The surface this binder covers is a stretch of neighbouring helices and their connecting loops, where nonpolar patches lie among acidic side chains. It belongs to a bacterial HEAT repeat domain-containing protein, and the binder is a helical minibinder of 70 residues. Every structure and binding effect described here is computed, not measured.

Target sequence: MTSNGFGNLNDWGVVLEKLDLLTQGGALDQWQEQLIRLLRFDQNWRLREAAIESLAFVKNPDLDLAREILLLIKRNDLYYDVRILAADAIEQLILKIIDNRQFDLDILQSFVREIIVEMEALLASPEPPKFHHALQNSVAGIRQAINRG

Starting binder sequence: MPLSPKDREFIERFQRRIAVDRALRALGITDGEDSPEDRARAAAEGVTDEEFRRYNRALDRAVLAWADAQ

Here is the predicted structure of the unmutated complex.
């Protein structure tokens, strides 16, 4: 039942329905590896966007999930709308990671510093204003959260 | 932890995505041509023109292919 993952990702309507059920049931924390598979599925942008949006339902995100979102932000072969959505999402994931206090402080600070360095490297290059703004806002929110914590 | 305003926005986007997808699939509207008939049928179910365009691949290609420069 829950062991099959999302099944055939080419059947995207069925995948979306299963994802919706998981968000309703509060089970999405247990499916983060499968969410990463949706994030990596290049054949259907709707599934990638739905997976990014569904991250709001992940209460205890792993560091691997946030790192996968960073990879989407950095992919220059994706539409900027997707990269902007990912930049907004990674802020929320990192805020939850900080507030959940599941990791040693040194590990968390090193991880957050790594994320910030990578995002600031993008800010140093010419990027469209909306993407630049999304990156700036996300970095600022992450810096505020880590400095409070 | 209370939901942040951004998480609430993402939840609303997700729930709306599911609702629009269901409505369009129930009407038999799939990726492809933008037809005035399909647009009118979608509108009767409460799908906005913007939402219809976003989910119709033929319409969304130009918008999605461009980085927003505004």
């Amino acid at each position: 039942m829950t062991s099959n993952g999302f099944g055939n990702l080419n059947d995207w309507g069925v995948v979306l329905e299963k994802l919706d059920l998981l968000t309703q049931g509060g089970a999405l924390d247990q499916w983060q590896e499968q969410l990463i598979r949706l994030l990596r599925f290049d054949q259907n942008w709707r599934l990638r966007e739905a997976a990014i949006e569904s991250l709001a339902f992940v209460k205890n995100p792993d560091l691997d999930l946030a790192r996968e979102i960073l990879l989407l932000i950095k992919r220059n072969d994706l539409y900027y709308d997707v990269r902007i959505l990912a930049a907004d999402a990674i802020e929320q994931l990192i805020l939850k990671i900080i507030d959940n206090r599941q990791f040693d402080l040194d590990i968390l600070q090193s991880f957050v510093r790594e994320i910030i360095v990578e995002m600031e490297a993008l800010l140093a290059s010419p990027e469209p204003p909306k993407f630049h703004h999304a990156l700036q806002n996300s970095v600022a929110g992450i810096r505020q959260a880590i400095n409070r914590g | 932890m209370p939901l942040s305003p951004k998480d609430r926005e993402f939840i609303e986007r997700f729930q709306r995505r599911i609702a629009v997808d269901r409505a369009l699939r129930a009407l038999g509207i799939t990726d492809g041509e933008d037809s005035p008939e399909d647009r009118a049928r979608a509108a009767a179910e409460g799908v906005t023109d913007e939402e219809f365009r976003r989910y119709n691949r033929a319409l969304d290609r130009a918008v999605l292919a461009w980085a927003d420069a505004q």

The binder's first helix lies across target Leu16, Leu19, Ala50, Ala56 and Phe57, flanked by the acidic Glu17, Asp20, Glu49 and Glu53. Later parts of the binder reach target Arg46 and Tyr79. Each variant is built on the best design so far, the current lead, and compared with it.

## Variant 1: binder Phe14

Our model suggests that p.Phe14Tyr severely hinders recognition of the target. Phe14, in the first helix, nestles among target Leu19, Asp20, Thr23, Ala50, Glu53, Ser54 and Phe57. With tyrosine, no reliable complex emerges. The added hydroxyl may be awkward to accommodate in so enclosed a site.

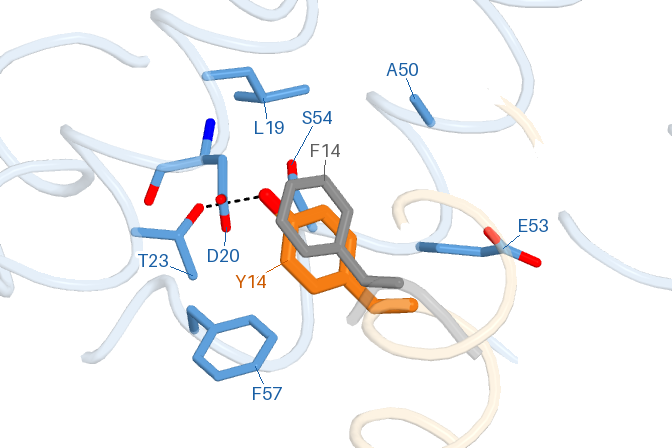
Binder p.Phe14Tyr near target Leu19, Thr23, Glu53 and Phe57, with the old side chain gray, the new one orange and target residues blue. Only one of the repeated predictions is pictured each time, with dashes for its possible hydrogen bonds; the text follows the consensus of the predictions, so the two can differ.

## Variant 2: binder Phe14

The p.Phe14Leu variant is predicted to engage the target far less strongly than the current lead. Leucine keeps the position nonpolar, yet the binder finds no convincing placement. This pocket seems to ask for the size and flat shape of a ring as well as greasiness.

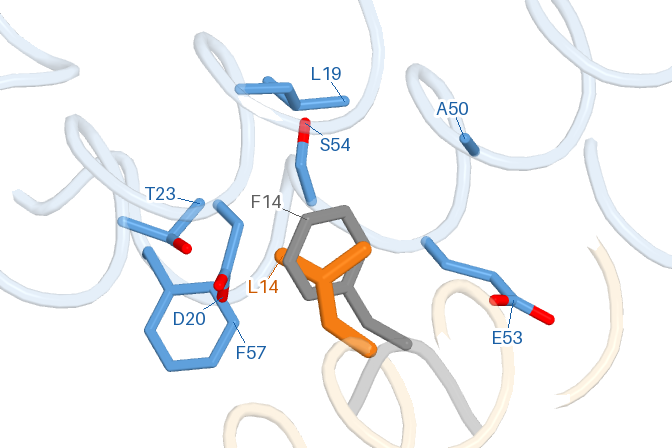
Binder p.Phe14Leu among target Leu19, Thr23, Ala50 and Phe57.

## Variant 3: binder Asp68

With p.Asp68Arg, modelled binding drops sharply. Asp68, in the last helix, has no lasting contact with the target, but reversing its charge leaves the binding mode uncertain. The contacts do not explain this loss.

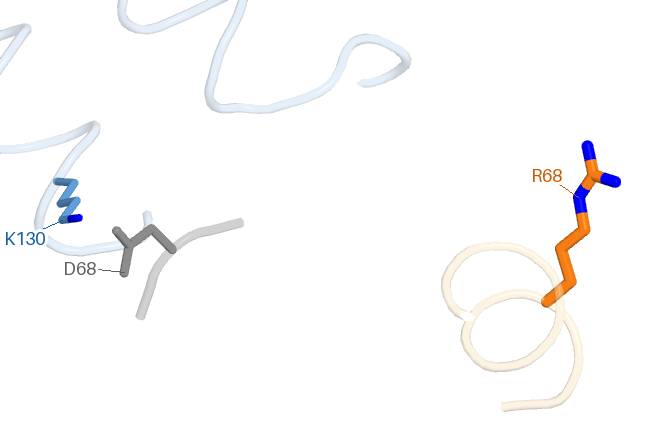
Binder p.Asp68Arg overlaid on the earlier design's pose, with target Lys130.

## Variant 4: binder Gln15

Against the current lead, p.Gln15Arg is predicted to make a better binder. Gln15, in the first helix, has no steady partner. Arginine forms a salt bridge with target Asp20, hydrogen-bonds to Thr23 and rests against Phe57. Its long stem and positive tip plausibly suit this meeting of aromatic and acidic surface.

Elsewhere, binder Leu59 gains contact with target Asn44, while binder Tyr55 loses a backbone hydrogen bond to target Arg46. The edit is carried forward.

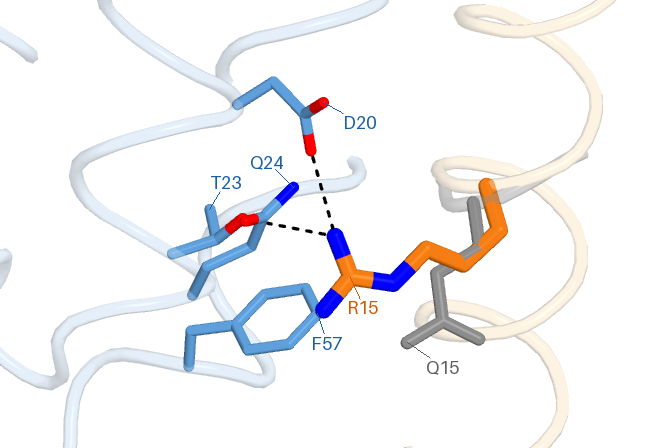
Binder p.Gln15Arg with target Asp20, Thr23, Gln24 and Phe57.

## Variant 5: binder Asp31

Grafting p.Asp31Tyr onto the current lead greatly loosens its predicted grip. This loop aspartate pairs with target Arg46 in the starting design but has no steady contact in the current lead. With tyrosine, no trustworthy pose is found. The loop may depend on a small acidic residue, though the contacts cannot establish that.

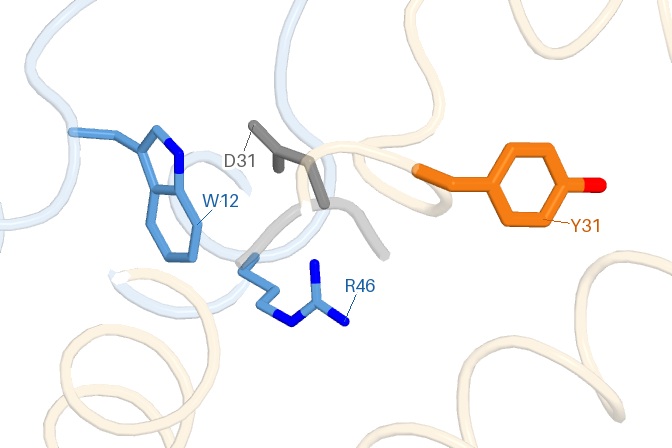
Binder p.Asp31Tyr near target Trp12 and Arg46.

## Variant 6: binder Ile11

Our model suggests that p.Ile11Arg enhances recognition of the target. Ile11, in the first helix, lies against target Ala56 and Phe57. Arginine keeps that packing and adds a hydrogen bond to the backbone of Ala56. Its stem appears to stand in for isoleucine while its tip supplies the polar link. Although binder Leu59 loses touch with target Asn44, this variant becomes the current lead.

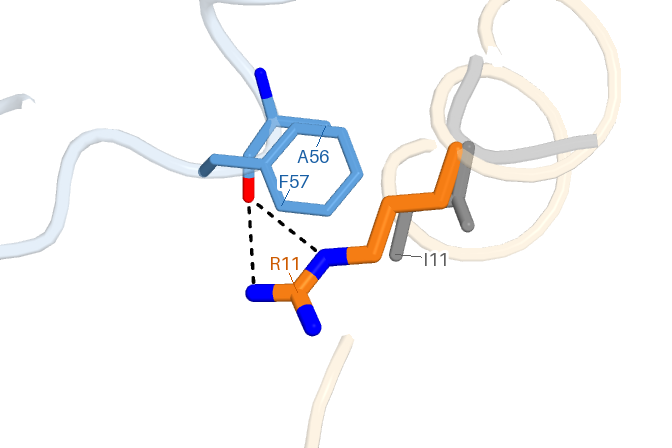
Binder p.Ile11Arg beside target Ala56 and Phe57.

## Variant 7: binder Phe14

The p.Phe14Ala variant is expected to engage the target much less strongly than the current lead. A methyl group replaces the ring that reaches from target Leu19 to Phe57, and no dependable complex results. The likely cost is an unfilled pocket in the middle of the interface.

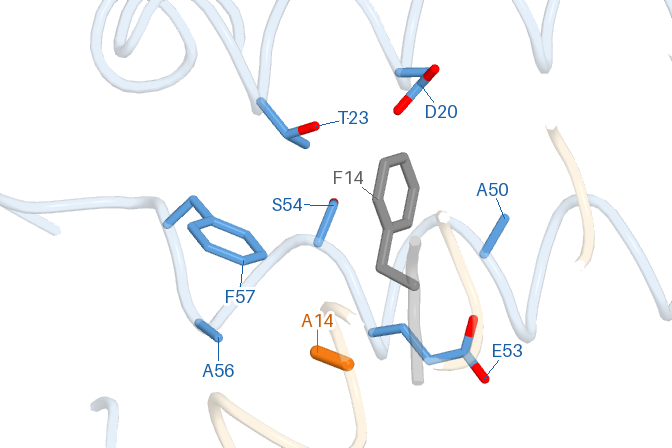
Binder p.Phe14Ala with target Thr23, Ala50, Glu53 and Phe57.

## Variant 8: binder Asp7

With p.Asp7His, binding drops, per the model. Asp7, early in the first helix, touches target Ala56 and Gln92 and forms a salt bridge with Lys96. Histidine hydrogen-bonds to Lys96 and the Ala56 backbone, but gives up the charge pairing and the Gln92 contact. The new bonds apparently fail to repay those losses.

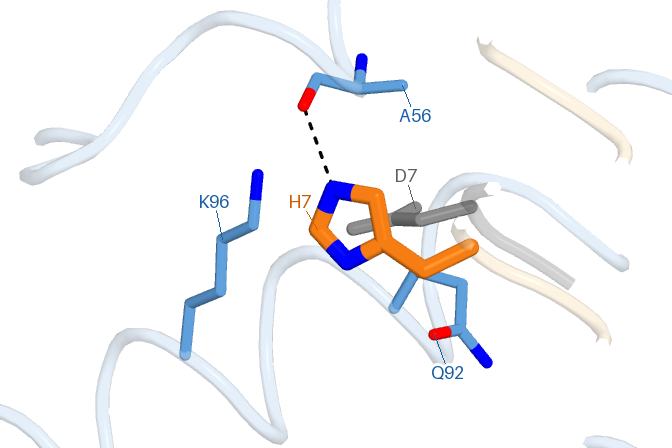
Binder p.Asp7His with target Ala56, Gln92 and Lys96.

## Variant 9: binder Tyr55

Against the current lead, p.Tyr55Asp is predicted to make a far poorer binder. Tyr55, in the third helix, only grazes target Arg46. Aspartate makes no steady contact, and the binder adopts a different pose. So faint a contact hardly explains the loss; the ring may instead support the binder's own fold.

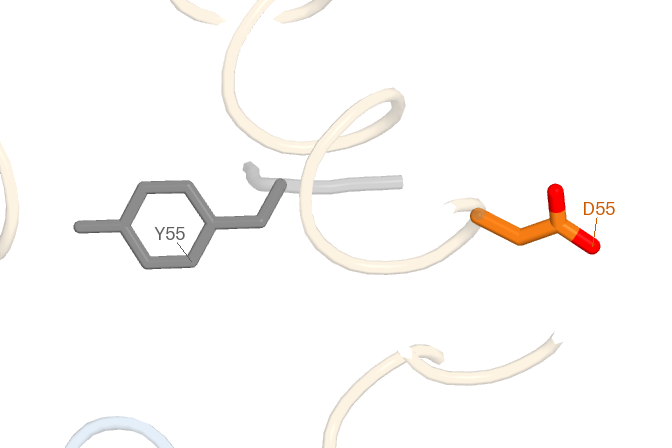
Binder p.Tyr55Asp, with the old binder overlaid on the new pose and no target residue close enough to draw.

## Variant 10: binder Gly32

Adding p.Gly32Arg to the current lead markedly weakens its computed grip. This loop glycine just brushes target Arg46, whereas arginine finds no stable partner and the binder sits differently. A positive charge near Arg46 could be unwelcome, or the loop may need glycine's backbone freedom.

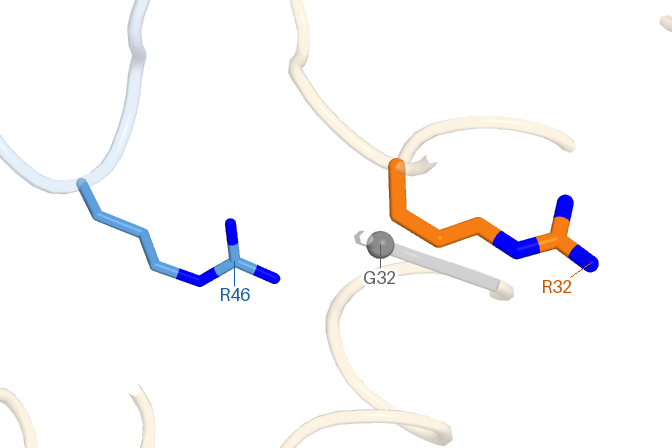
Binder p.Gly32Arg near target Arg46.

## Variant 11: binder Arg25, Thr30 and Leu59

Our model suggests that p.Arg25Tyr, p.Thr30Asp and p.Leu59Pro together leave recognition about the same. At the end of the first helix, Tyr25 trades arginine's salt bridge with target Glu17 for a hydrogen bond to target Asp11, still lying on Trp12 and Gly13. In the loop that follows, Asp30 touches target Trp12 as threonine does.

In a later loop, Leu59 only skims target Trp45, whereas Pro59 makes a backbone hydrogen bond to Tyr79. Binder Asp60 gains a salt bridge with target Arg48 and takes up contact with Tyr79, which binder Ala62 loses. Gains and losses may cancel, and the current lead stays.

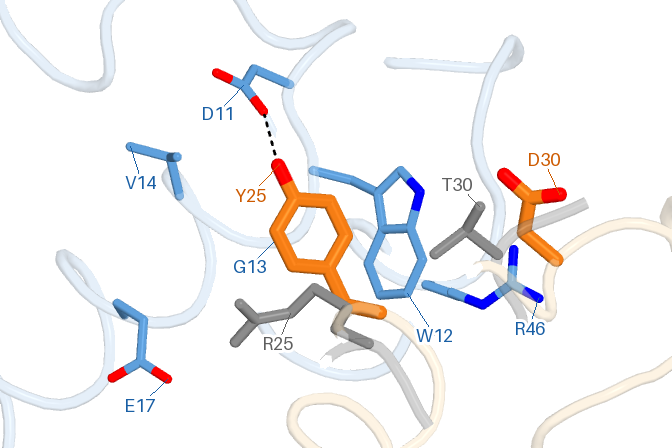
Binder p.Arg25Tyr and p.Thr30Asp with target Asp11, Trp12, Gly13 and Glu17.

## Variant 12: binder Phe10, Arg13 and Leu59

The variant combining p.Phe10Arg, p.Arg13Gln and p.Leu59Pro is predicted to engage the target more strongly than the current lead. In the first helix, Phe10 covers target Glu53, Leu85, Asp88 and Ala89, while Arg10 lies along Glu53, Ala56 and Ala89. Gln13 gives up arginine's salt bridge with target Glu53 and only brushes the surface. Positive charge thus moves along the helix but stays beside an acidic patch.

Pro59 itself makes little contact, but binder Asp60 again engages target Arg48 and Tyr79, and binder Arg61 forms a backbone hydrogen bond with target Asp77. Binder Lys6, Ala62 and Trp66 give up some packing. Proline may set the loop in a useful shape, though no single edit can take the credit. All three are carried forward.

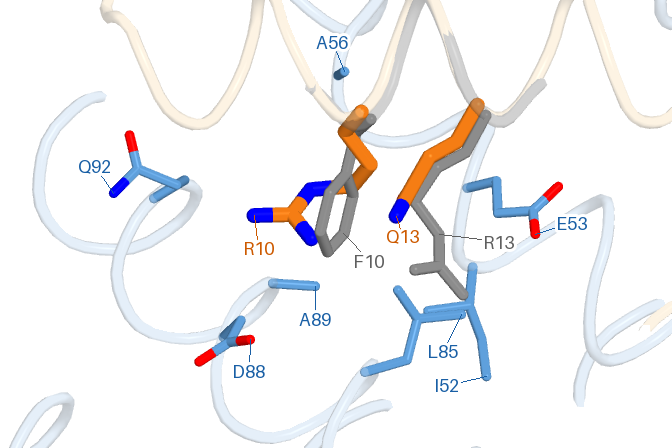
Binder p.Phe10Arg and p.Arg13Gln with target Glu53, Ala56, Leu85, Asp88 and Ala89.

## Variant 13: binder Arg11

With p.Arg11Val, modelled binding falls. Valine still touches target Phe57 but loses both the packing and the backbone hydrogen bond at Ala56. Binder Phe14 also slips off target Ala50, and binder Arg22 packs less against target Glu17. As with isoleucine, a branched nonpolar side chain seems to lack the reach and polar tip this spot rewards.

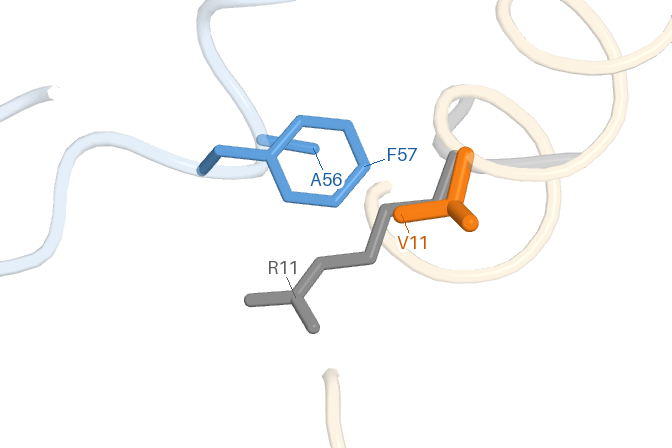
Binder p.Arg11Val beside target Ala56 and Phe57.

## Variant 14: binder Ala58

Against the current lead, p.Ala58Glu is predicted to make a poorer binder. Ala58, a loop residue, has a backbone hydrogen bond to target Tyr79; glutamate loses it and merely grazes Trp45. The salt bridges from binder Arg57 to target Asp81 and from binder Asp60 to target Arg48 also go. The longer, charged side chain probably unsettles the whole loop.

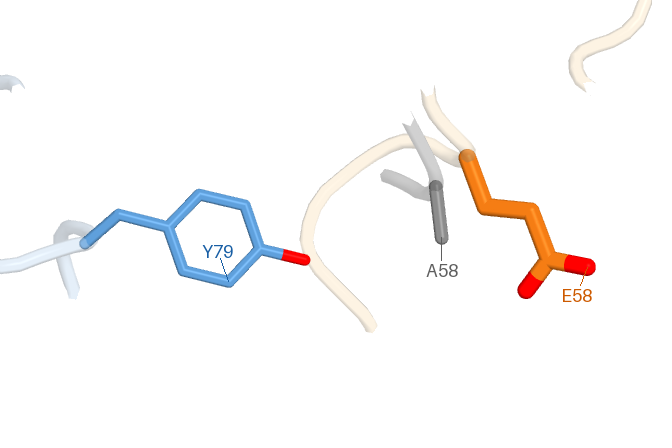
Binder p.Ala58Glu near target Tyr79.

## Variant 15: binder Phe14, Arg15 and Ala58

Grafting p.Phe14Tyr, p.Arg15Lys and p.Ala58Pro onto the current lead loosens its predicted grip. This time tyrosine does occupy the pocket, though without phenylalanine's contacts to target Asp20 and Ala50. Lys15 loses arginine's bonds to target Asp20 and Thr23 and only skims Phe57, hinting that charge alone is not enough.

Pro58 preserves the backbone bond to target Tyr79, and binder Arg10 shifts from target Glu53 to a salt bridge with Asp88. The thinner contacts at positions 14 and 15 are the likelier cause, but the edits are not separated.

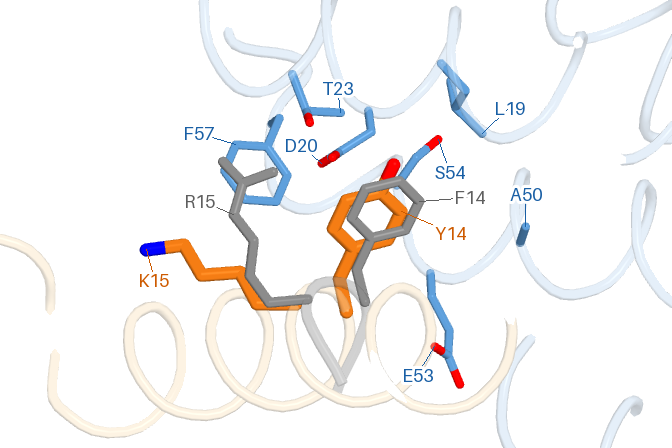
Binder p.Phe14Tyr and p.Arg15Lys with target Asp20, Thr23, Ala50 and Phe57.

## Variant 16: binder Arg57

Our model suggests that p.Arg57Tyr hinders recognition of the target. From its loop, Arg57 lies against target Trp45 and Tyr79 and forms salt bridges with Glu49 and Asp81. Tyrosine retains only a light touch on Trp45, and binder Ala58 and Asp60 lose their holds on target Tyr79 and Arg48. An uncharged ring seems unable to secure the loop between these acids.

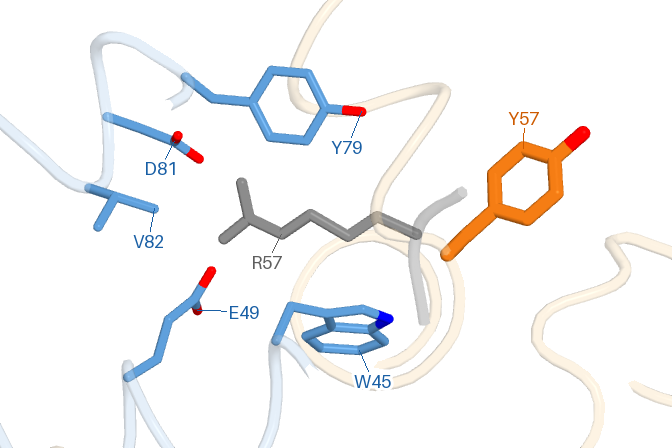
Binder p.Arg57Tyr with target Trp45, Glu49, Tyr79 and Asp81.

## Variant 17: binder Phe14

The p.Phe14Ala variant, now built on the updated lead, is predicted to engage the target far less strongly. Once more, removing the ring from its pocket beside target Leu19 and Phe57 leaves no credible pose. The edits gained since the earlier attempt do not appear to compensate.

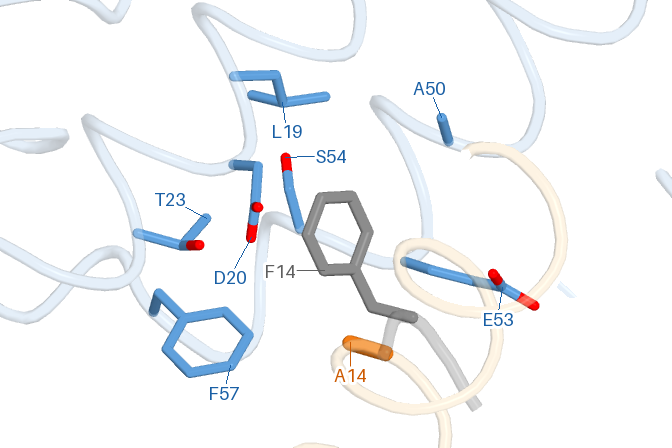
Binder p.Phe14Ala among target Leu19, Asp20, Thr23, Ser54 and Phe57.

## Variant 18: binder Arg10, Arg11 and Arg15

With p.Arg10Glu, p.Arg11Tyr and p.Arg15Met, computed binding drops steeply. Glu10 keeps only target Ala56 of arginine's partners. Tyr11 loses its hold on Ala56 and lies on target Thr23, Gln24 and Phe57. Met15 touches only target Gln24, abandoning Asp20, Thr23 and Phe57.

Binder Ser4 and Lys6 also let go of target Gln92, and Lys6 loses its salt bridge with Glu91. Stripping positive charge from a helix that faces acidic surface is a plausible cause, though each edit's share is unknown.

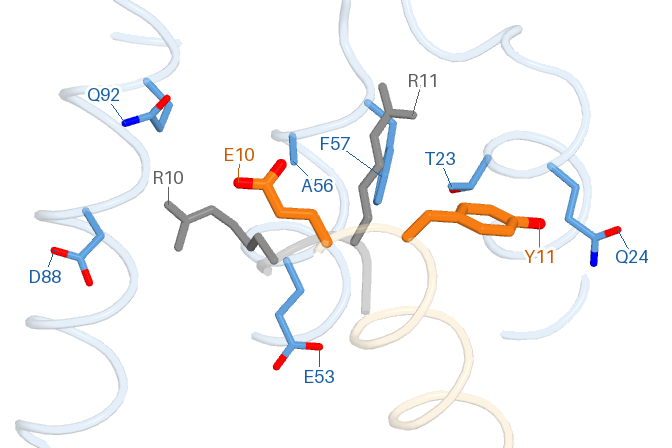
Binder p.Arg10Glu and p.Arg11Tyr with target Thr23, Gln24, Glu53, Ala56 and Phe57.

## Variant 19: binder Leu3, Asp7 and Asp21

Against the current lead, p.Leu3Phe, p.Asp7Glu and p.Asp21Glu together are predicted to make a poorer binder. Near the N-terminus, Phe3 loses leucine's faint contact with target Ala56. In the first helix, Glu7 keeps the salt bridge with target Lys96 but leaves Ala56 and Gln92. Glu21 retains aspartate's links to target Leu16 and Arg46, adding some packing on the latter.

Binder Ser4 and Lys6 lose target Gln92, and binder Arg10 swaps target Glu53 for Asp88. The larger side chains may unseat the start of the helix, but no one edit can be blamed.

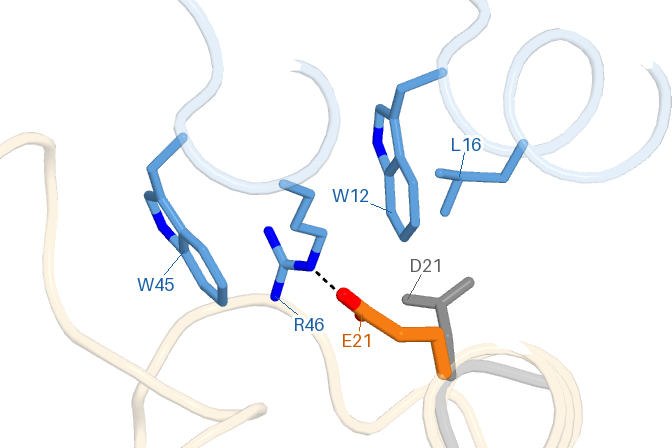
Binder p.Asp21Glu with target Trp12, Leu16, Trp45 and Arg46.

## The best design and what the target wants

The best design overall is variant 12, which carries p.Phe10Arg, p.Ile11Arg, p.Arg13Gln, p.Gln15Arg and p.Leu59Pro. It is predicted to bind far better than the starting design, with a confidently modelled interface.

Final binder sequence: MPLSPKDRERREQFRRRIAVDRALRALGITDGEDSPEDRARAAAEGVTDEEFRRYNRAPDRAVLAWADAQ

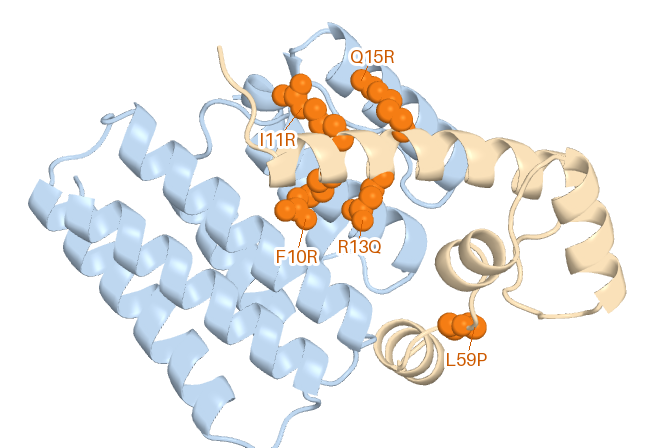
The final complex, with the target pale blue, the binder pale orange and side chains that differ from the start as orange spheres.

The predictions favor phenylalanine at binder position 14, filling the pocket around target Leu19, Ala50 and Phe57. Beside it they favor arginines that both pack and bond: Arg11 at the backbone of target Ala56, and Arg15 at target Asp20 and Thr23. Binder Arg17, Arg22 and Arg25 pair with the acidic rim, though their individual worth is untested. At position 7, a short acid does best, reaching target Lys96 while staying against Ala56 and Gln92.

A second foothold surrounds target Tyr79. Here the predictions favor binder Arg57 between target Glu49 and Asp81, with alanine preferred to glutamate at position 58 and Asp60 placed to meet target Arg48. Binder Arg10, Gln13 and Pro59 are supported only as a set.

The predictions disfavor shrinking the Phe14 ring or adding a hydroxyl to it, and stripping the first helix of its arginines. They also warn against assuming that a residue with little target contact is free to change: the edits at binder Asp31, Gly32, Tyr55 and Asp68 all carry large computed costs.